Designing a minibinder against a peptidase M1 C-terminal domain protein

An arginine projects from one of the target's helices, offering a positive charge right beside a patch of leucines. The target is a peptidase M1 alanyl aminopeptidase C-terminal domain-containing protein from Pseudomonadota, and the sequence shown may be just one domain of it. The binder is a helical minibinder of 69 residues.

Target sequence: MGTPNRIHAVSGGLAANPVNTWSFGVDHFIELAAYLDEKNPILGSRLLQVLSRWYTLAEPQRSQVQQALKALQPKVKSKNVAETLNSLLSI

Starting binder: SEKERLIRLIGRALDRNERRIDRLERLEAQGASRREIRRAAIAVAESAQEIKSLSRRLIAVVEEEEANN

Co-folded model of the target and the binder:
């Protein structure tokens, strides 16, 4: 129950909360995961785990991340990235 | 190559991010002070920003290579 907002900045010491930082990087994370699917699928799978709590994001970021993950599915060829991606989308 | 170097750096940054998340979760489970939890959350955010920065650099390198084909 203490599922912390570990991706959230707690204090005013940061210019933006972790959600904003995370959301600005989502397109890059997705692009990088697609690149690593071919070159280093284990690392690509690990990169996608950074998005493991995407369902806790507020809208519109939640829907944007979900759509990006769904758009990635048909492009993925490795078992590693595919399994992680499927797990993320199964809630 | 620069791509390979960036991939290694991203792997190390992911290791740091994972350890910092684990530490944050342990502190929360232990009922640590607000100050300790805040410091740990900042550390997580810093490592996430590092991964983002490295990812942008790698994508730029890949895009540059594709443009030169």
């Amino acid at each position: 129950m203490g599922t912390p907002n570990r991706i959230h900045a707690v204090s005013g010491g940061l210019a933006a909360n972790p959600v904003n930082t995370w959301s600005f990087g989502v397109d890059h994370f997705i692009e990088l995961a697609a690149y690593l699917d071919e070159k280093n699928p284990i690392l690509g799978s690990r990169l996608l785990q950074v998005l493991s709590r995407w369902y806790t994001l507020a809208e519109p970021q939640r829907s944007q991340v979900q759509q990006a993950l769904k758009a990635l599915q048909p492009k993925v060829k490795s078992k590693n990235v595919a399994e992680t991606l499927n797990s993320l989308l199964s809630i | 190559s620069e791509k390979e170097r960036l991939i290694r750096l991203i792997g190390r940054a992911l290791d740091r991010n994972e350890r910092r998340i684990d530490r944050l979760e342990r502190l929360e489970a232990q009922g640590a002070s607000r100050r300790e939890i805040r410091r740990a959350a900042i550390a997580v955010a810093e490592s996430a920003q590092e991964i983002k920065s490295l990812s942008r650099r790698l994508i730029a390198v890949v895009e540059e290579e594709e443009a030169n084909n």

That arginine is target R46. At the start, D15 and E18 on the binder's first helix form salt bridges with it, while binder L14 lies against it and target L43 and L47. The binder's second helix runs across target F29, H28, L32 and Y35. All structures and outcomes here come from computation, not from measurements of binding. Each trial makes its substitutions in the parent, meaning the best design so far, and is judged against it.

Trial 1. L24I with R38I is predicted to be damaging. Neither binder L24, on the first helix, nor R38, on the second, has a steady target contact in the parent, and the variant cannot be placed on the target with confidence. Isoleucine branches at its beta carbon and favors helices less than either original residue, which may matter, but the contacts offer no explanation. The starting design remains the parent.

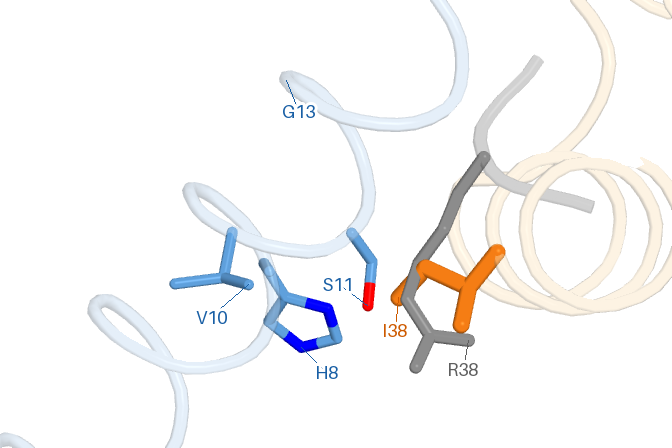
Binder R38I near target H8, V10, S11 and G13, with the old side chain in gray, the new one in orange and target residues in blue. Each close-up shows one of several predicted models, with close polar atoms joined by dashes; the discussion ignores those that don't recur across predictions.

Trial 2. R34L with I59L is predicted to be strongly advantageous. On the binder's second helix, position 34 goes from no steady contact to grazing target V10, and L59 rests on target H28, E31 and L32 just as I59 did. Elsewhere, binder I51 gains target V50 and binder L14 loses target L43. Leucine may suit the helix or the surface better at 59, but neither substitution is tested alone, so the credit is shared. Both are carried forward.

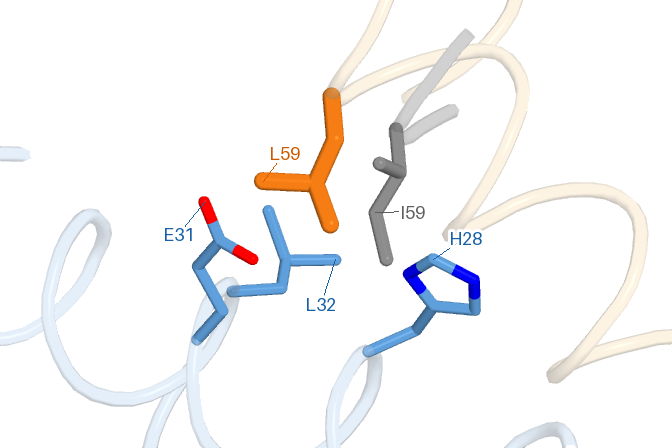
Binder I59L with target H28, E31 and L32.

Trial 3. The pair L14W and K52V is predicted to be severely damaging. Binder L14 lies against target R46, whereas tryptophan reaches R6, L47 and V50 as well. Binder K52 touches target G25 and F29 and hydrogen-bonds to the backbone of T21; valine gives up that bond and sits on F24 and F29. The binder shifts, gaining contacts around target Y35, L36 and L43 but breaking the parent's salt bridges from binder E18 to target R46 and from binder E25 and E28 to target R53. The new contacts apparently cannot repay that loss, whichever substitution causes it.

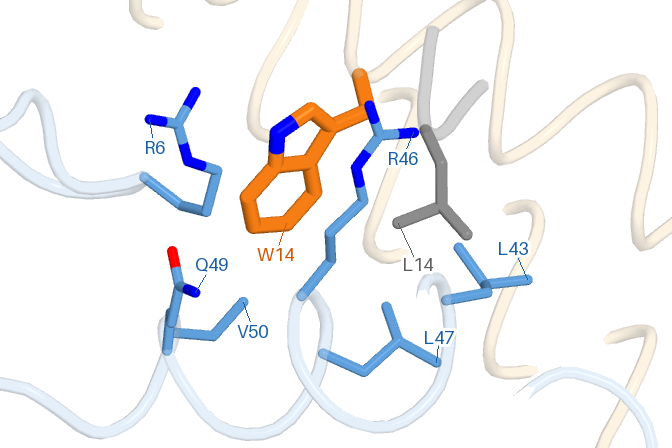
Binder L14W with target R6, L43, R46, L47, Q49 and V50.

Trial 4. On its own, L14I is predicted to be damaging. Isoleucine keeps the contact with target R46 and adds L43 and L47. Binder S55 also meets target L32, while binder I51 loses target V50. Moving the side-chain branch closer to the backbone may subtly alter how the helices sit. Touching more residues evidently does not ensure a better design.

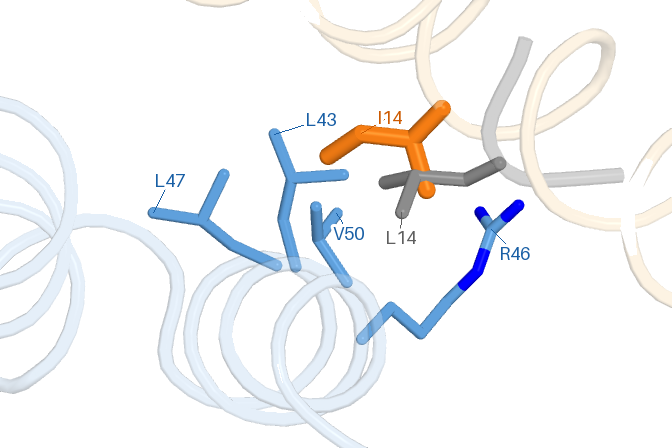
Binder L14I with target L43, R46, L47 and V50.

Trial 5. E18V is predicted to be highly damaging. Binder E18 forms a salt bridge with target R46, and the short, uncharged valine finds no steady partner. The binder moves, bringing its I7, I10 and G11 against target L36, L43 and R46, respectively, but losing its salt bridges to target R53 and the packing of its I51 on target V50. This suggests that the glutamate helps hold the whole first helix in register.

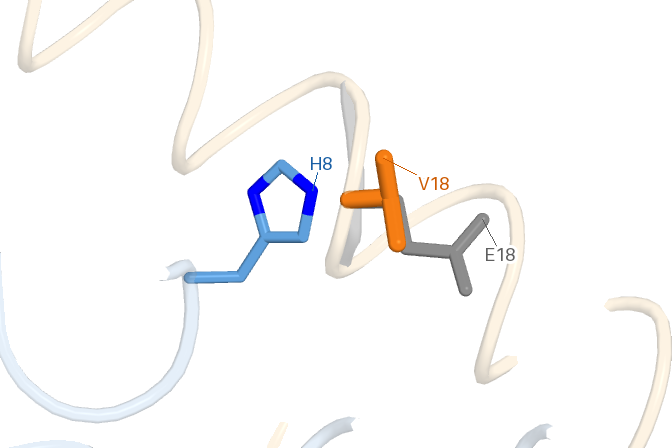
Binder E18V near target H8, with the old binder laid onto the new pose.

Trial 6. The prediction for L14E is also severely damaging. Binder L14 lies against target R46, but with glutamate there no reliable pose emerges. An acid beside an arginine sounds attractive, yet this position also borders target leucines, and binder D15 and E18 already supply negative charge. A further carboxylate probably crowds like charges together where a nonpolar group fits better.

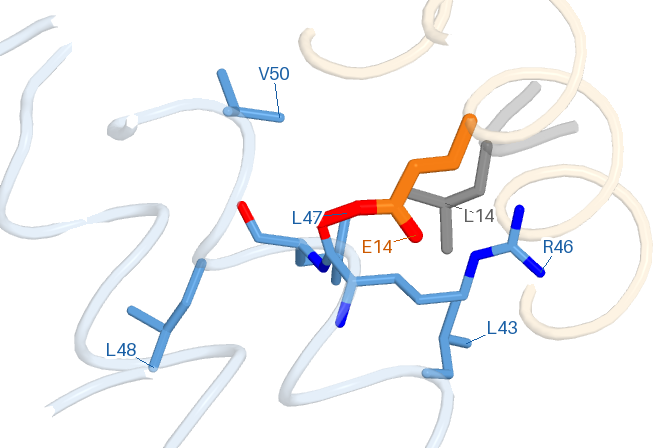
Binder L14E with target L43, R46, L47, L48 and V50.

Trial 7. E18Q is predicted to be very damaging. Glutamine has nearly the size and shape of glutamate and can still form hydrogen bonds, yet the salt bridge to target R46 gives way to no steady contact at all. Since valine and glutamine both fare badly, the negative charge is the likeliest thing that binder position 18 contributes.

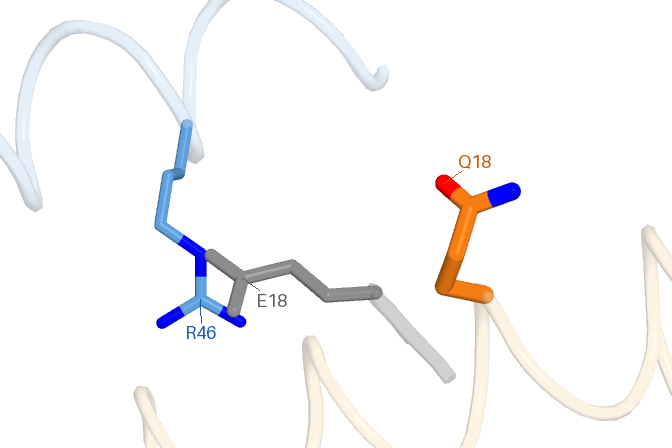
Binder E18Q with target R46.

Trial 8. L24E is predicted to be strongly damaging. In this parent, binder L24 rests against target R53, whose side chain offers a stretch of hydrocarbon as well as a charge. Glutamate does not pair with that arginine and only brushes target G12. The binder slides, gaining contact between its I10 and target L43 while its E28 loses target R53 and its I51 loses target V50. The leucine may help position the arginine for the neighboring salt bridge.

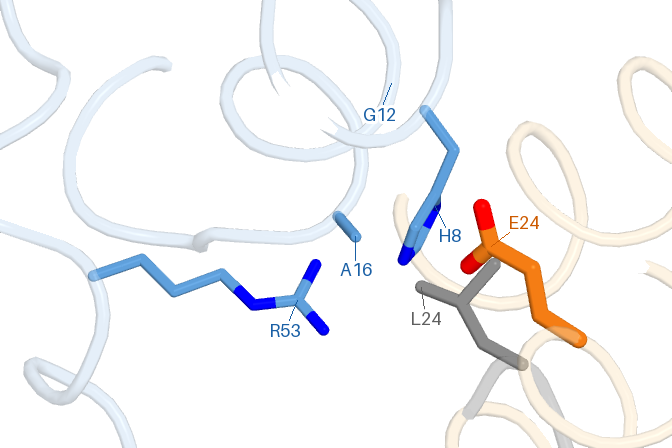
Binder L24E with target H8, G12, A16 and R53.

Trial 9. Together, K3L and I51F are predicted to be heavily damaging. Binder K3, near the start of the first helix, only skims target Y35, while I51, on the second, nestles against target F29 and V50. The variant has no dependable pose. A phenyl ring could be too bulky for that space, although the lysine's replacement cannot be ruled out as the cause.

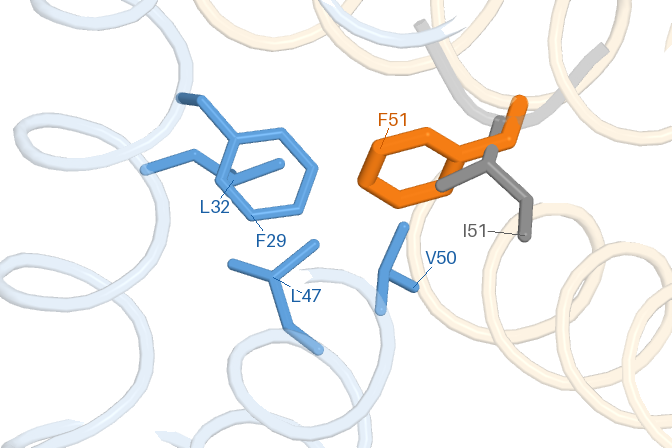
Binder I51F with target F29, L32, L47 and V50.

Trial 10. L24V is predicted to be severely damaging. Valine keeps binder position 24 nonpolar, but it lacks leucine's contact with target R53 and makes no other steady one. The pose changes, and the salt bridge from binder E28 to target R53 breaks again. Read alongside L24E, this implies that the position needs both nonpolar character and leucine's reach.

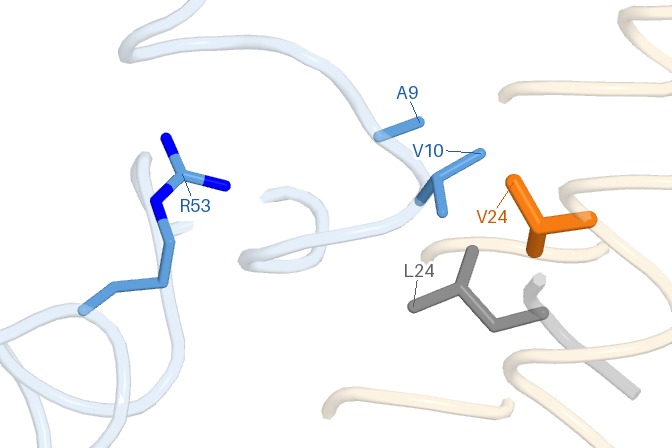
Binder L24V with target A9, V10 and R53.

Trial 11. For Q49R, the predicted effect is damaging. Binder Q49, on the second helix, lies against T21 in a target loop, and arginine makes only glancing contact with it. The longer, charged side chain seems to fit this loop less closely while finding no new partner. The design from trial 2 remains the parent.

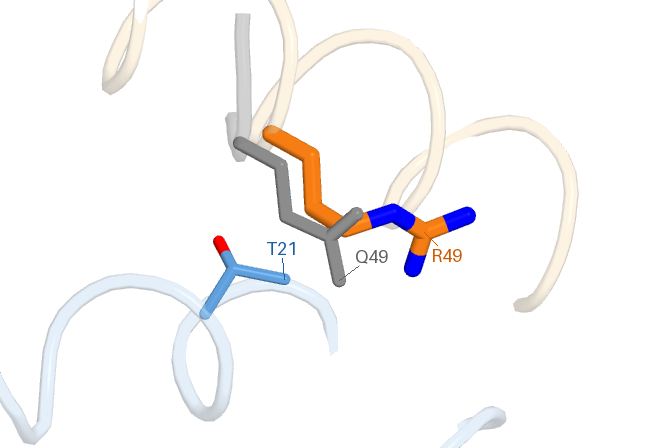
Binder Q49R with target T21.

Trial 12. A41S is predicted to be advantageous. Binder A41, on the second helix, has no steady target contact, and serine lightly touches target G12 and G13. A small hydroxyl group could suit the exposed backbone of these glycines, but no hydrogen bond appears, and such faint contacts do little to explain the gain. S41 joins the parent.

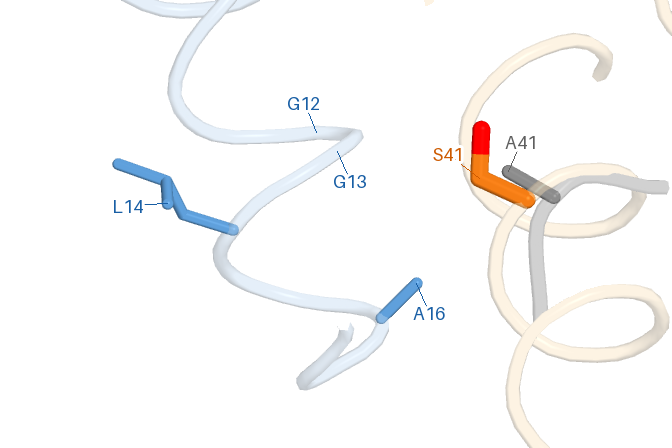
Binder A41S with target G12, G13, L14 and A16.

Trial 13. L14I combined with K52S is predicted to be tolerated, leaving the design about level with the parent. Binder I14 again extends from target R46 to L43 and L47. At binder position 52, lysine's packing against target G25 and F29 dwindles to a light touch of serine on G25. Binder N17 gains target V50, and binder S55 gains target L32. The changes may be individually neutral or may cancel, and the pair is not carried forward.

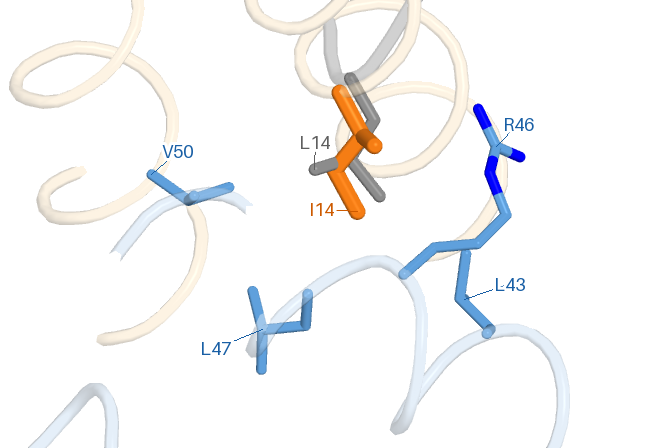
Binder L14I, in the variant that also has K52S, with target L43, R46, L47 and V50.

Trial 14. L14I alone, now in the parent carrying S41, is predicted to be damaging. Isoleucine once more touches target L43 and L47 in addition to R46. Binder N17 picks up target V50, while binder K52 loses target F29. In both this trial and trial 4, the second helix gives up a nonpolar contact, so leucine at 14 may better accommodate the fit of the two helices together.

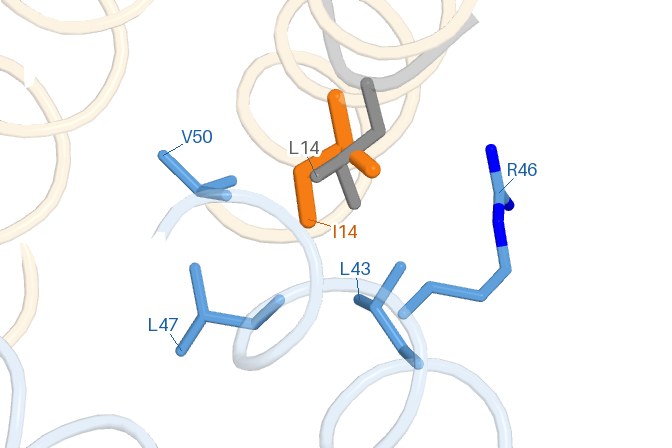
Binder L14I, as a single substitution, with target L43, R46, L47 and V50.

Trial 15. E28R is predicted to be extremely damaging. Binder E28, on the first helix, forms a salt bridge with target R53, and the arginine that replaces it has no steady contact, plausibly because like charges repel. The binder repositions: its I10, V44 and K52 find target L43, A16 and W22, respectively, but its L24 leaves target R53, its A48 leaves target W22 and its I51 leaves target V50. Reversing one charge thus disturbs both helices.

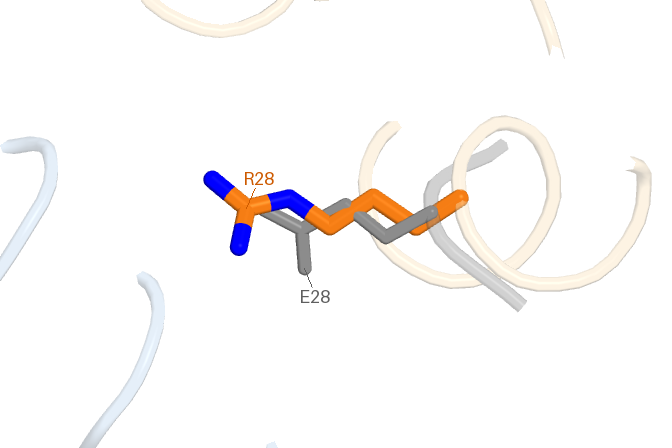
Binder E28R, with the old binder laid onto the new pose and no target residue close enough to draw.

Trial 16. By itself, K52S is predicted to be advantageous. Binder K52 lies on target G25 and F29, whereas serine settles against F24 and F29 in a shifted pose. Binder A48 trades target W22 for F24, binder S41 meets target V19, and binder N17 gains target V50. Removing the long lysine may let the target's loop sit closer. Valine also reached F24 in trial 3, but L14W obscures its effect there. The result suggests that K52S offset the cost of L14I in trial 13, and S52 is carried forward.

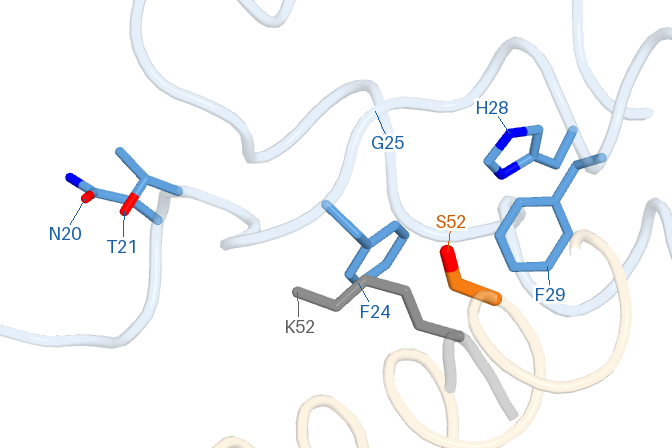
Binder K52S with target N20, T21, F24, G25, H28 and F29.

Trial 17. I10T is predicted to be tolerated, with essentially no change. Binder I10, on the first helix, only brushes target L32, and the smaller, polar threonine has no steady contact, so there is probably little to lose. Binder S41 gains target P18 and a hydrogen bond to the backbone of V19, and binder S52 gains a backbone hydrogen bond with target H28, while binder N17 loses target V50. The parent keeps I10.

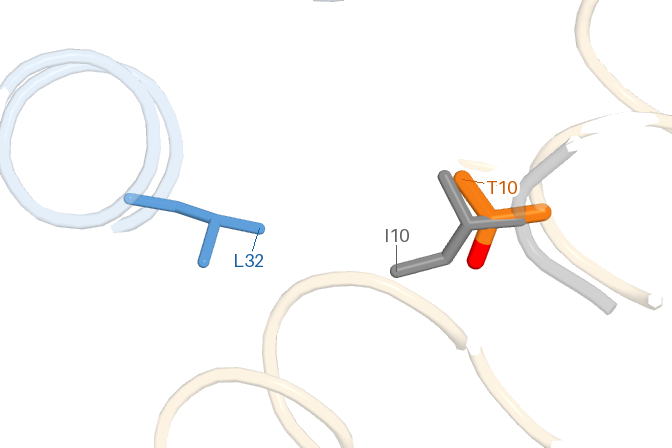
Binder I10T with target L32.

The best design overall is the one from trial 16, carrying R34L, A41S, K52S and I59L. It is predicted to be far better than the start, and its interface is modelled with confidence.

Final binder: SEKERLIRLIGRALDRNERRIDRLERLEAQGASLREIRRASIAVAESAQEISSLSRRLLAVVEEEEANN

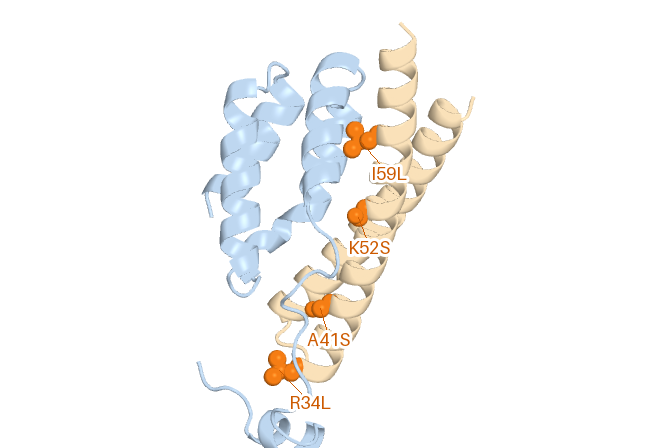
The whole final complex, with the target in pale blue, the binder in pale orange and side chains that differ from the start as orange spheres.

The predictions favor a first helix that meets target R46 and R53 with both acidic and nonpolar side chains. Binder D15 and E18 pair with target R46 while L14 lies against it, and binder E28 pairs with target R53 while L24 does the same there. They disfavor neutralizing E18, reversing the charge of E28, turning either leucine into glutamate, or swapping in isoleucine at 14 or valine at 24.

On the second helix, the predictions favor small side chains toward the target's loops, with serine at binder positions 41 and 52, and glutamine over arginine at 49. In the final model, binder A48, Q49 and S52 gather around target F24, Q49 hydrogen-bonds to target S23, and binder R38 hydrogen-bonds to the backbone of target N17. Aliphatic side chains cover the rest: binder I51 on target F29 and V50, L58 and L59 on target L32, and V62 on target Y35. Leucine at 34 and 59 is supported only as a pair, and the warning against phenylalanine at 51 also rests on a paired change. Binder E63 remains near the like-charged target E31, untested. Above all, the predictions disfavor gaining extra nonpolar contacts at the expense of the salt bridges to the target's arginines.